# Substitutions in a nanobody designed against a mycolyltransferase

The target is a mycolyltransferase from Mycobacteriales, possibly a single domain of it.

Target sequence: MAFEVTGAIGDHYNEAGGASSPLGEPTSAEQDAPNGGKFQEFTGGVIYFKLPTGAKTVYGAIRLAWEAEGGAGGRLGYPTTDEQDIDGGKISQFENGSISYSIADDAVTVNA

Starting nanobody, numbered sequentially rather than by an antibody scheme: EVQLVESGGGVVQPGGSLRLSCAASGFTVSSYSMYWYRQAAGIERELIAAIDAGGTKAYVDSVKGRFTISRDNSENTMYLQMNSLRAEDTGLYYCATIRYTPGPGLEHYWGQGTLVTVSS

Structure prediction before any mutation:
Amino acid sequence: MAFEVTGAIGDHYNEAGGASSPLGEPTSAEQDAPNGGKFQEFTGGVIYFKLPTGAKTVYGAIRLAWEAEGGAGGRLGYPTTDEQDIDGGKISQFENGSISYSIADDAVTVNA
Amino acid sequence: EVQLVESGGGVVQPGGSLRLSCAASGFTVSSYSMYWYRQAAGIERELIAAIDAGGTKAYVDSVKGRFTISRDNSENTMYLQMNSLRAEDTGLYYCATIRYTPGPGLEHYWGQGTLVTVSS
């Protein structure tokens, strides 16, 4: 109620299930991000937007590792996919690499 | 203001253990993501472990199964338990926290580091 989720970020949020998704409710307004993008925070993660890739969601252990690398302004850059399931874990693609998470090992791997 | 002070570094033989501490002031460790980084000679700082406000943990492959990140909210302190230490674990260990800022996006706050040397 205090924050609207609009535009391309809003379209992506609603497609993912809005407040019923793992993202939950918005906790910020849409804000400027490095290199001409936008972002918005949620209880369960963040959505980042930049053309040409569009809005993408980052959460969990992959978000922690991405933020440790400097986030959208860091060496990996903006997310280019949502988090995807892989055998035994999860992966997110970024402009300059990827981050995977192994459920069995509870470990992330940064591939830049 | 945010301040982070690492301690617990030292000299240890391969296979040994150390417990690093990161005492925080100016904020509550349970409310923000907290990180351990390592910097070996001639290499950029690299993430080794992280814990978020909700308790989600992340480790890089090189330390998985050997290192454990934790925090003690009553002491406002984060820890890194390091077991099965190897020569390649030698380096300066930094704790850090981050803040989101509009524009730059993320800003890191760093401690001064504590030296870990693994040698026979």
């Amino acid at each position: 109620m205090a924050f609207e989720v609009t535009g391309a970020i809003g379209d992506h949020y609603n497609e993912a299930g809005g407040a019923s998704s793992p993202l939950g409710e918005p906790t910020s307004a849409e804000q400027d991000a490095p290199n001409g993008g936008k972002f918005q925070e949620f209880t369960g993660g963040v959505i980042y937007f930049k053309l040409p890739t569009g809005a993408k969601t980052v959460y969990g252990a992959i978000r922690l590792a991405w933020e440790a690398e400097g986030g959208a302004g860091g060496r990996l850059g903006y997310p280019t996919t949502d988090e995807q399931d892989i055998d035994g874990g999860k992966i997110s693609q970024f402009e300059n690499g990827s981050i995977s998470y192994s459920i069995a090992d509870d470990a992330v791997t940064v591939n830049a | 203001e945010v301040q982070l002070v690492e301690s617990g570094g030292g000299v240890v033989q391969p296979g040994g253990s150390l417990r690093l501490s990161c005492a925080a002031s100016g904020f509550t460790v349970s409310s923000y993501s907290m990180y351990w980084y390592r910097q070996a000679a001639g290499i950029e700082r690299e993430l080794i472990a992280a814990i978020d406000a909700g308790g989600t943990k992340a480790y890089v492959d090189s330390v998985k199964g050997r290192f454990t990140i934790s925090r003690d909210n009553s002491e406002n302190t984060m820890y890194l338990q390091m077991n099965s230490l190897r020569a390649e674990d030698t380096g300066l260990y930094y704790c850090a926290t981050i803040r989101y800022t509009p524009g730059p996006g993320l800003e890191h706050y760093w401690g001064q580091g504590t030296l870990v040397t693994v040698s026979s």

All structures and binding outcomes here are computer predictions, not measurements.

## Step 1: Positions 54, 104 and 106

The nanobody takes three substitutions: glycine 54 to leucine, proline 104 to glutamate and leucine 106 to isoleucine. Gly54 has no steady partner, Pro104 grazes target Pro34, and Leu106 rests against target Glu67 and Gly70.

The trio is predicted to improve binding and becomes the incumbent, the design on which further substitutions are made. Leu54 brushes target Thr43, while Glu104 and Ile106 keep their predecessors' partners. These contacts do not explain the gain.

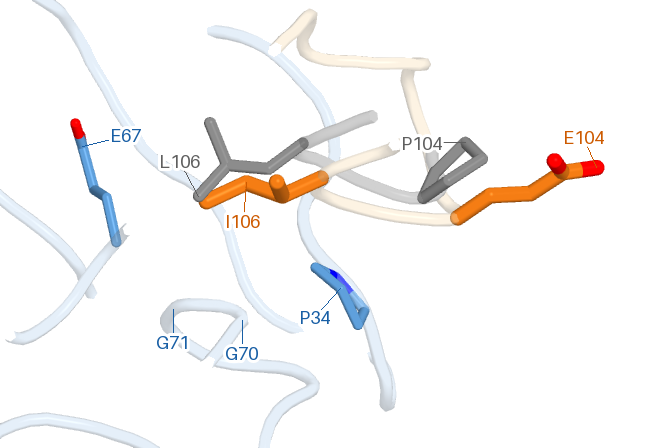
Leucine 106 to isoleucine and proline 104 to glutamate, with old side chains gray, new ones orange, and target Pro34, Glu67 and Gly70 blue. Here and below, any dashes link polar atoms that lie close in one sampled model; only those that persist from model to model count as bonds in the text.

## Step 2: Positions 106 and 108

Isoleucine 106 to threonine is paired with histidine 108 to glutamine. Ile106 lies against target Glu67 and Gly70, and His108 skims those two and Ala68.

The pair is predicted to impair binding severely, so the incumbent stays. No reliable bound arrangement emerges, though the smaller, polar threonine may give up useful packing.

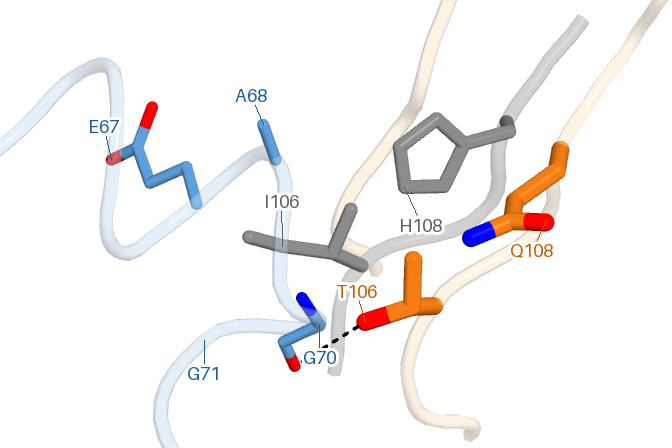
Isoleucine 106 to threonine and histidine 108 to glutamine, beside target Glu67, Ala68 and Gly70.

## Step 3: Positions 33 and 108

This step changes serine 33 to leucine and histidine 108 to phenylalanine. Both old residues make only glancing contact, Ser33 with target Leu64 and Glu67, and His108 around target Ala68.

Binding is predicted to improve, and both substitutions are kept. Leu33 settles against target Arg63, Leu64 and Glu67, and Phe108 against target Ala68. Larger nonpolar side chains probably cover this helix better, although their contributions cannot be separated.

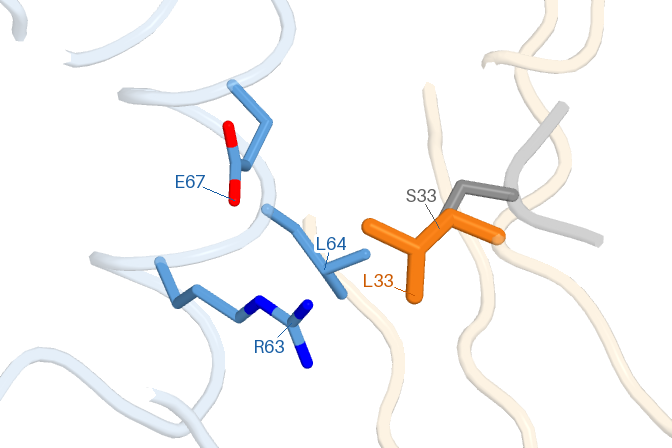
Serine 33 to leucine, with target Arg63, Leu64 and Glu67.

## Step 4: Positions 100 and 106

Tyrosine 100 to asparagine accompanies isoleucine 106 to leucine. Tyr100 contacts target Phe39, Glu41 and Glu67 and hydrogen-bonds to target Arg63 and Glu67. Ile106 sits on target Glu67 and Gly70.

The combination is predicted to impair binding and is dropped. Asn100 retains target Phe39 and bonds to target Tyr48 but loses the other partners, perhaps because it is too short. Leu106 keeps the same neighbours.

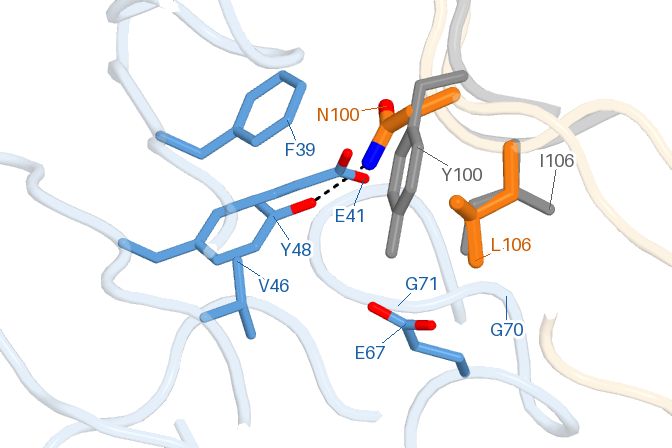
Tyrosine 100 to asparagine and isoleucine 106 to leucine, near target Phe39, Tyr48, Glu67 and Gly70.

## Step 5: Positions 35, 54 and 100

The substitutions are tyrosine 35 to asparagine, leucine 54 to glutamine and tyrosine 100 to asparagine. Tyr35 covers target Leu64 and Ala68 and hydrogen-bonds to the former's backbone. Leu54 meets target Thr43, and Tyr100 spans target Phe39, Glu41, Arg63 and Glu67.

Together they are predicted to impair binding greatly, and none is kept. The nanobody shifts on the target: Asn35 holds only target Ala68, Gln54 has no steady partner, and Asn100 moves to target Pro34. Removing two aromatic rings may leave the original placement poorly supported.

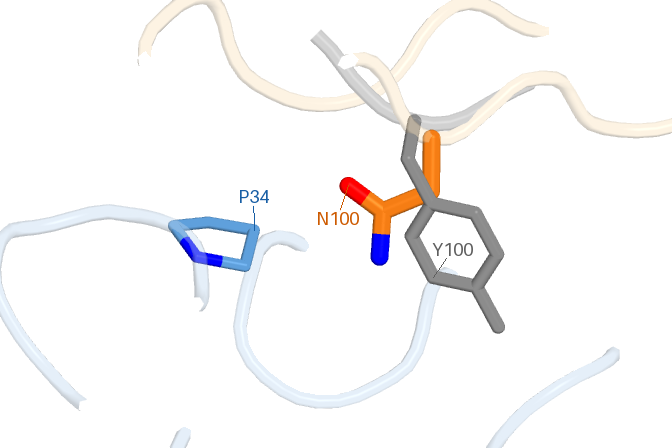
Tyrosine 100 to asparagine near target Pro34, with the old binder laid onto the new pose.

## Step 6: Positions 53 and 100

Next come alanine 53 to serine and tyrosine 100 to histidine. Ala53 has no consistent contact, while Tyr100 lies among target Phe39, Glu41, Arg63 and Glu67.

This pair is predicted to improve binding, giving a new incumbent. Ser53 hydrogen-bonds to the backbone of target Thr43. His100 stays on target Phe39 and bonds to target Glu41, Tyr48 and Glu67. A compact ring with two nitrogens plausibly suits this aromatic and acidic patch, though Ser53 may share the credit.

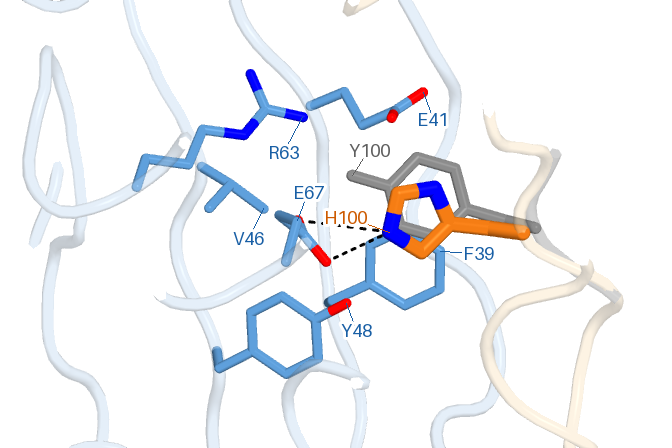
Tyrosine 100 to histidine, among target Phe39, Glu41, Tyr48 and Glu67.

## Step 7: Position 103

The lone substitution is glycine 103 to proline, in the CDR3 loop. Gly103 shares a backbone hydrogen bond with target Asp32.

Proline is predicted to improve binding and is carried forward. The bond disappears and Pro103 only grazes target Asp32, Ala33 and Pro34, but the binder's Pro102 now leans on target Gln31 and Phe39. Proline restricts backbone motion, so it may hold the loop in a shape that fits.

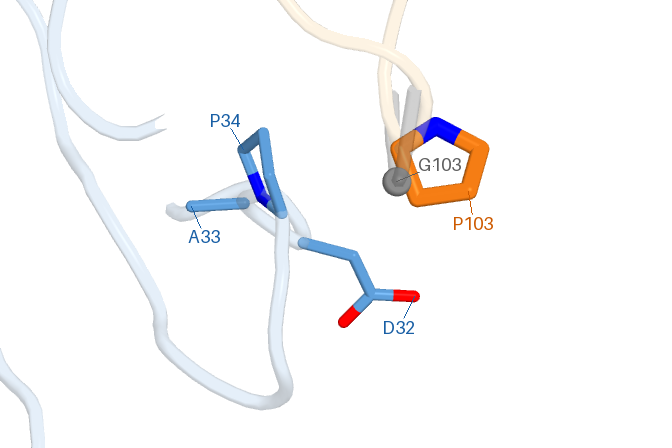
Glycine 103 to proline, beside target Asp32, Ala33 and Pro34.

## Step 8: Position 35

Changing tyrosine 35 to phenylalanine removes a hydroxyl. Tyr35 bonds to the backbone of target Leu64 and lies over that residue and target Ala68.

Predicted binding is essentially unchanged, and the incumbent keeps tyrosine. Phe35 loses the bond but preserves both packing contacts, suggesting that the ring matters more than its hydroxyl.

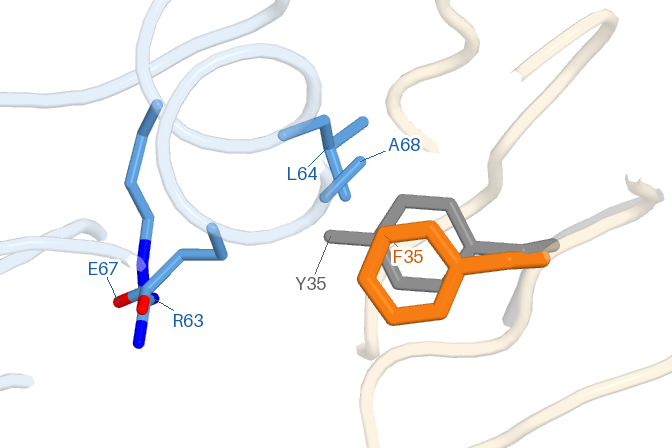
Tyrosine 35 to phenylalanine, with target Leu64 and Ala68.

## Step 9: Positions 100 and 106

Histidine 100 to tyrosine comes with isoleucine 106 to leucine. His100 touches target Phe39 and bonds to target Glu41 and Glu67, while Ile106 meets target Glu67 and Gly70.

Restoring these two starting residues is predicted to impair binding sharply, and the incumbent stands. The variant cannot be placed with confidence, so contacts offer no explanation.

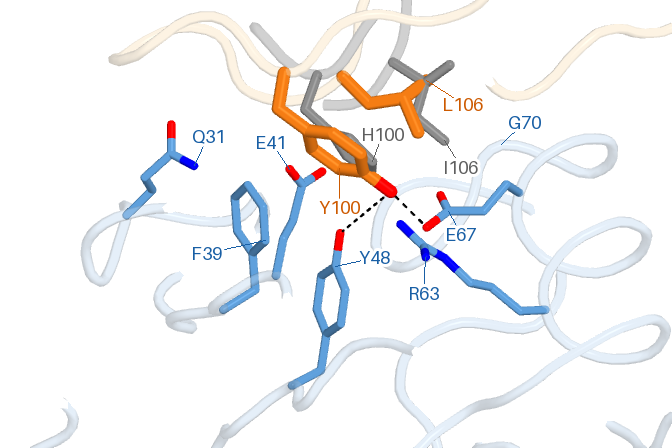
Histidine 100 to tyrosine and isoleucine 106 to leucine, near target Phe39, Glu41, Glu67 and Gly70.

## Step 10: Positions 35 and 108

This step changes tyrosine 35 to proline and phenylalanine 108 to isoleucine. Both aromatic rings touch target Ala68, and Tyr35 also engages target Leu64.

The substitutions are predicted to impair binding and are set aside. Pro35 loses target Leu64, as does the binder's Ala50, and Ile108 merely skims target Ala68 and Gly70. Thinner coverage of the helix is a likely cause.

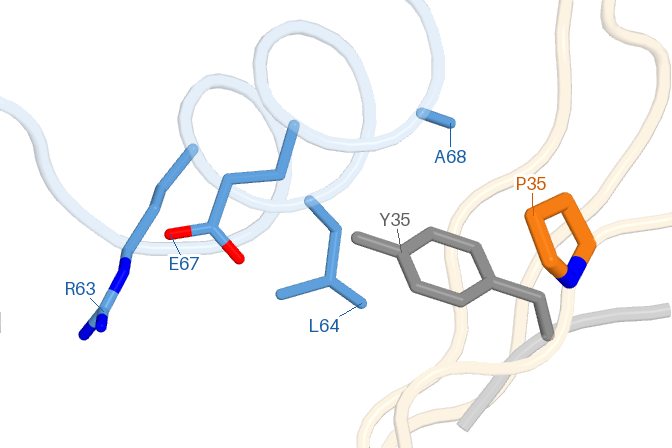
Tyrosine 35 to proline, beside target Leu64 and Ala68.

## Step 11: Positions 56 and 106

Threonine 56 to isoleucine joins isoleucine 106 to leucine. Thr56 rests on target Gly60 and Ala61, and Ile106 on target Glu67 and Gly70.

The pair is predicted to impair binding heavily, so neither is adopted. Ile56 loses target Ala61, Leu106 keeps its partners, and the binder's Tyr59 loses a backbone bond to target Asp106. These modest changes do not fully explain so large an effect.

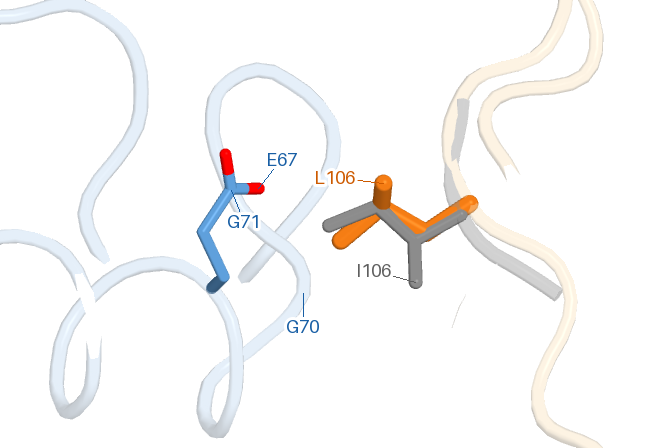
Isoleucine 106 to leucine, with target Glu67, Gly70 and Gly71.

## Step 12: Positions 57, 58 and 102

Here the substitutions are lysine 57 to valine, alanine 58 to phenylalanine and proline 102 to asparagine. Lys57 brushes target Ala61, Leu64 and Asp106. Ala58 nestles among target Ala61, Leu64 and Val108, and Pro102 contacts target Gln31 and Phe39.

A severe impairment of binding is predicted, leaving the incumbent in place. There is no dependable complex to inspect, but phenylalanine may be too bulky for alanine's space.

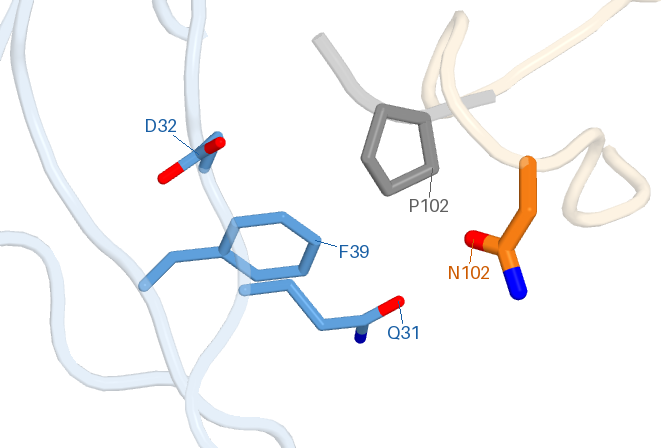
Proline 102 to asparagine near target Gln31, Asp32 and Phe39, with the variant laid onto the earlier design's pose.

## Step 13: Positions 33, 54 and 100

Leucine 33 to tyrosine, leucine 54 to glutamine and histidine 100 to lysine arrive together. Leu33 covers target Arg63, Leu64 and Glu67, Leu54 grazes target Thr43 and Gly44, and His100 engages target Phe39, Glu41 and Glu67.

The set is predicted to impair binding greatly and is discarded. Yet Tyr33 bonds to target Arg63, Gln54 bonds to the backbone of target Thr43, and Lys100 forms salt bridges with both glutamates. Lysine also brings its positive charge close to target Arg63. That repulsion, or the cost of stripping water from polar groups, may outweigh the new bonds.

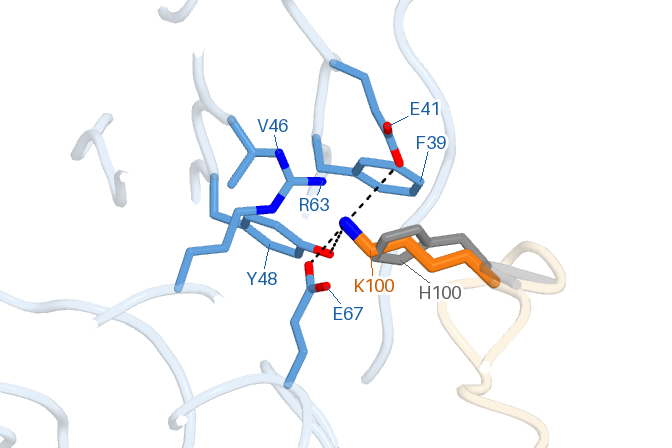
Histidine 100 to lysine, among target Phe39, Glu41, Arg63 and Glu67.

## Step 14: Position 98

Isoleucine 98 to tyrosine replaces a side chain that lies against target Glu67.

This alone is predicted to impair binding severely, so Ile98 stays. No trustworthy placement results, possibly because the longer, rigid side chain cannot fit beside the helix.

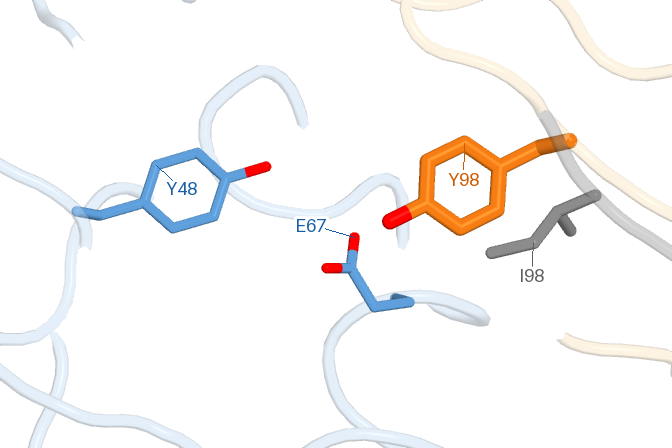
Isoleucine 98 to tyrosine, near target Tyr48 and Glu67.

## Step 15: Position 106

Isoleucine 106 to glutamine alters the residue covering target Glu67 and Gly70.

Glutamine is predicted to impair binding strongly and is not kept. It still touches target Gly70 but trades packing against target Glu67 for a hydrogen bond, and the binder's Tyr59 loses its backbone bond to target Asp106. Nonpolar contact seems more valuable here than an added bond.

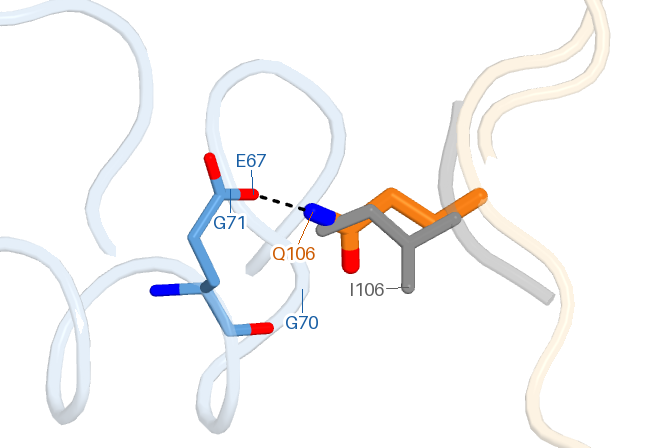
Isoleucine 106 to glutamine, beside target Glu67, Gly70 and Gly71.

## Step 16: Positions 58 and 102

Alanine 58 to tryptophan is combined with proline 102 to glutamate. Ala58 sits among target Ala61, Leu64 and Val108, and Pro102 against target Gln31 and Phe39.

Binding is predicted to be greatly impaired, and the incumbent holds. As in step 12, the bound arrangement is uncertain. Both steps enlarge residue 58 and remove Pro102, so crowding and altered loop shape remain equally possible causes.

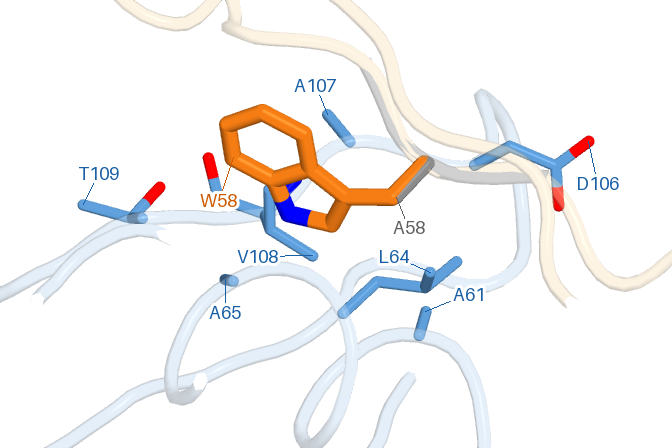
Alanine 58 to tryptophan near target Ala61, Leu64 and Val108, with the variant laid onto the earlier design's pose.

## Step 17: Positions 100 and 103

This step changes histidine 100 to tyrosine and proline 103 to glycine. His100 touches target Phe39 and bonds to target Glu41 and Glu67, while Pro103 skims target Asp32 through Pro34.

The pair is predicted to impair binding sharply and is dropped. Tyr100 lacks the bond to target Glu41. Gly103 regains its bond to target Asp32, but Pro102 leaves target Phe39, consistent with Pro103 shaping the loop.

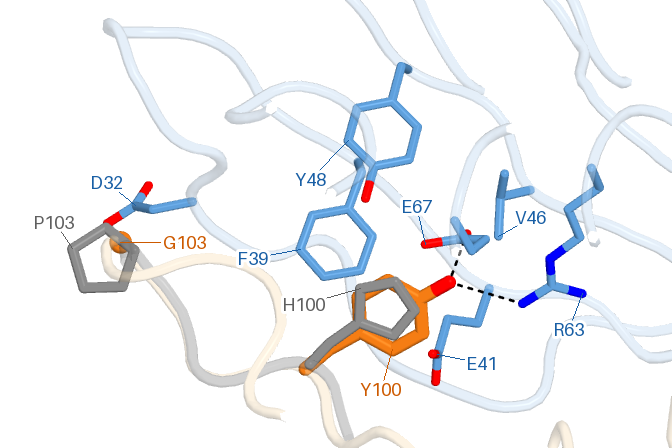
Histidine 100 to tyrosine and proline 103 to glycine, with target Asp32, Phe39, Glu41 and Glu67.

## What this target wants from a binder

The best design carries the substitutions of steps 1, 3, 6 and 7. Its interface is modelled with confidence, and it is predicted to bind far better than the starting nanobody.

Final sequence: EVQLVESGGGVVQPGGSLRLSCAASGFTVSSYLMYWYRQAAGIERELIAAIDSLGTKAYVDSVKGRFTISRDNSENTMYLQMNSLRAEDTGLYYCATIRHTPPEGIEFYWGQGTLVTVSS

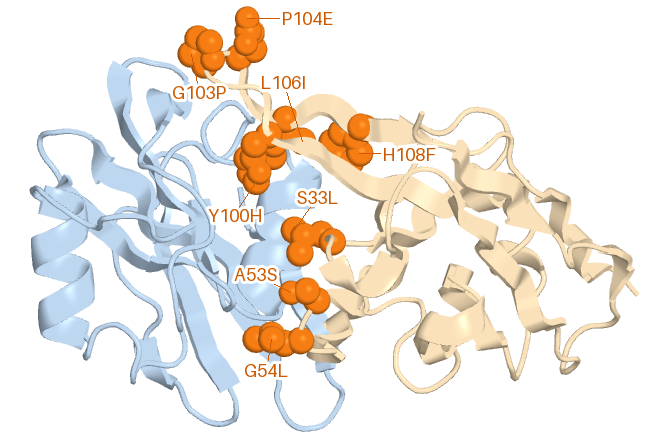
The final complex, with the target pale blue, the binder pale orange and side chains that differ from the start as orange spheres.

The predictions favor largely nonpolar cover along the target helix from Ala61 to Ala68. The binder supplies it with Leu33, an aromatic ring at 35, Ile98, Ile106 and Phe108. Shape may matter at 106, since every return to leucine fares worse, although always alongside another substitution.

In the binder's CDR2, they favor keeping Thr56 and a small Ala58, next to the backbone bonds from Tyr59 to target Asp106 and Val108. In CDR3, they favor His100 bridging target Glu41 and Glu67, and Pro103, which appears to position Pro102 against target Gln31 and Phe39.

They argue against tyrosine at binder position 98 and polar residues at 106. Less directly, from combined substitutions, they discourage bulk at 58, loss of the aromatic ring at 35, and asparagine or lysine at 100. Extra hydrogen bonds or salt bridges do not by themselves ensure better predicted binding.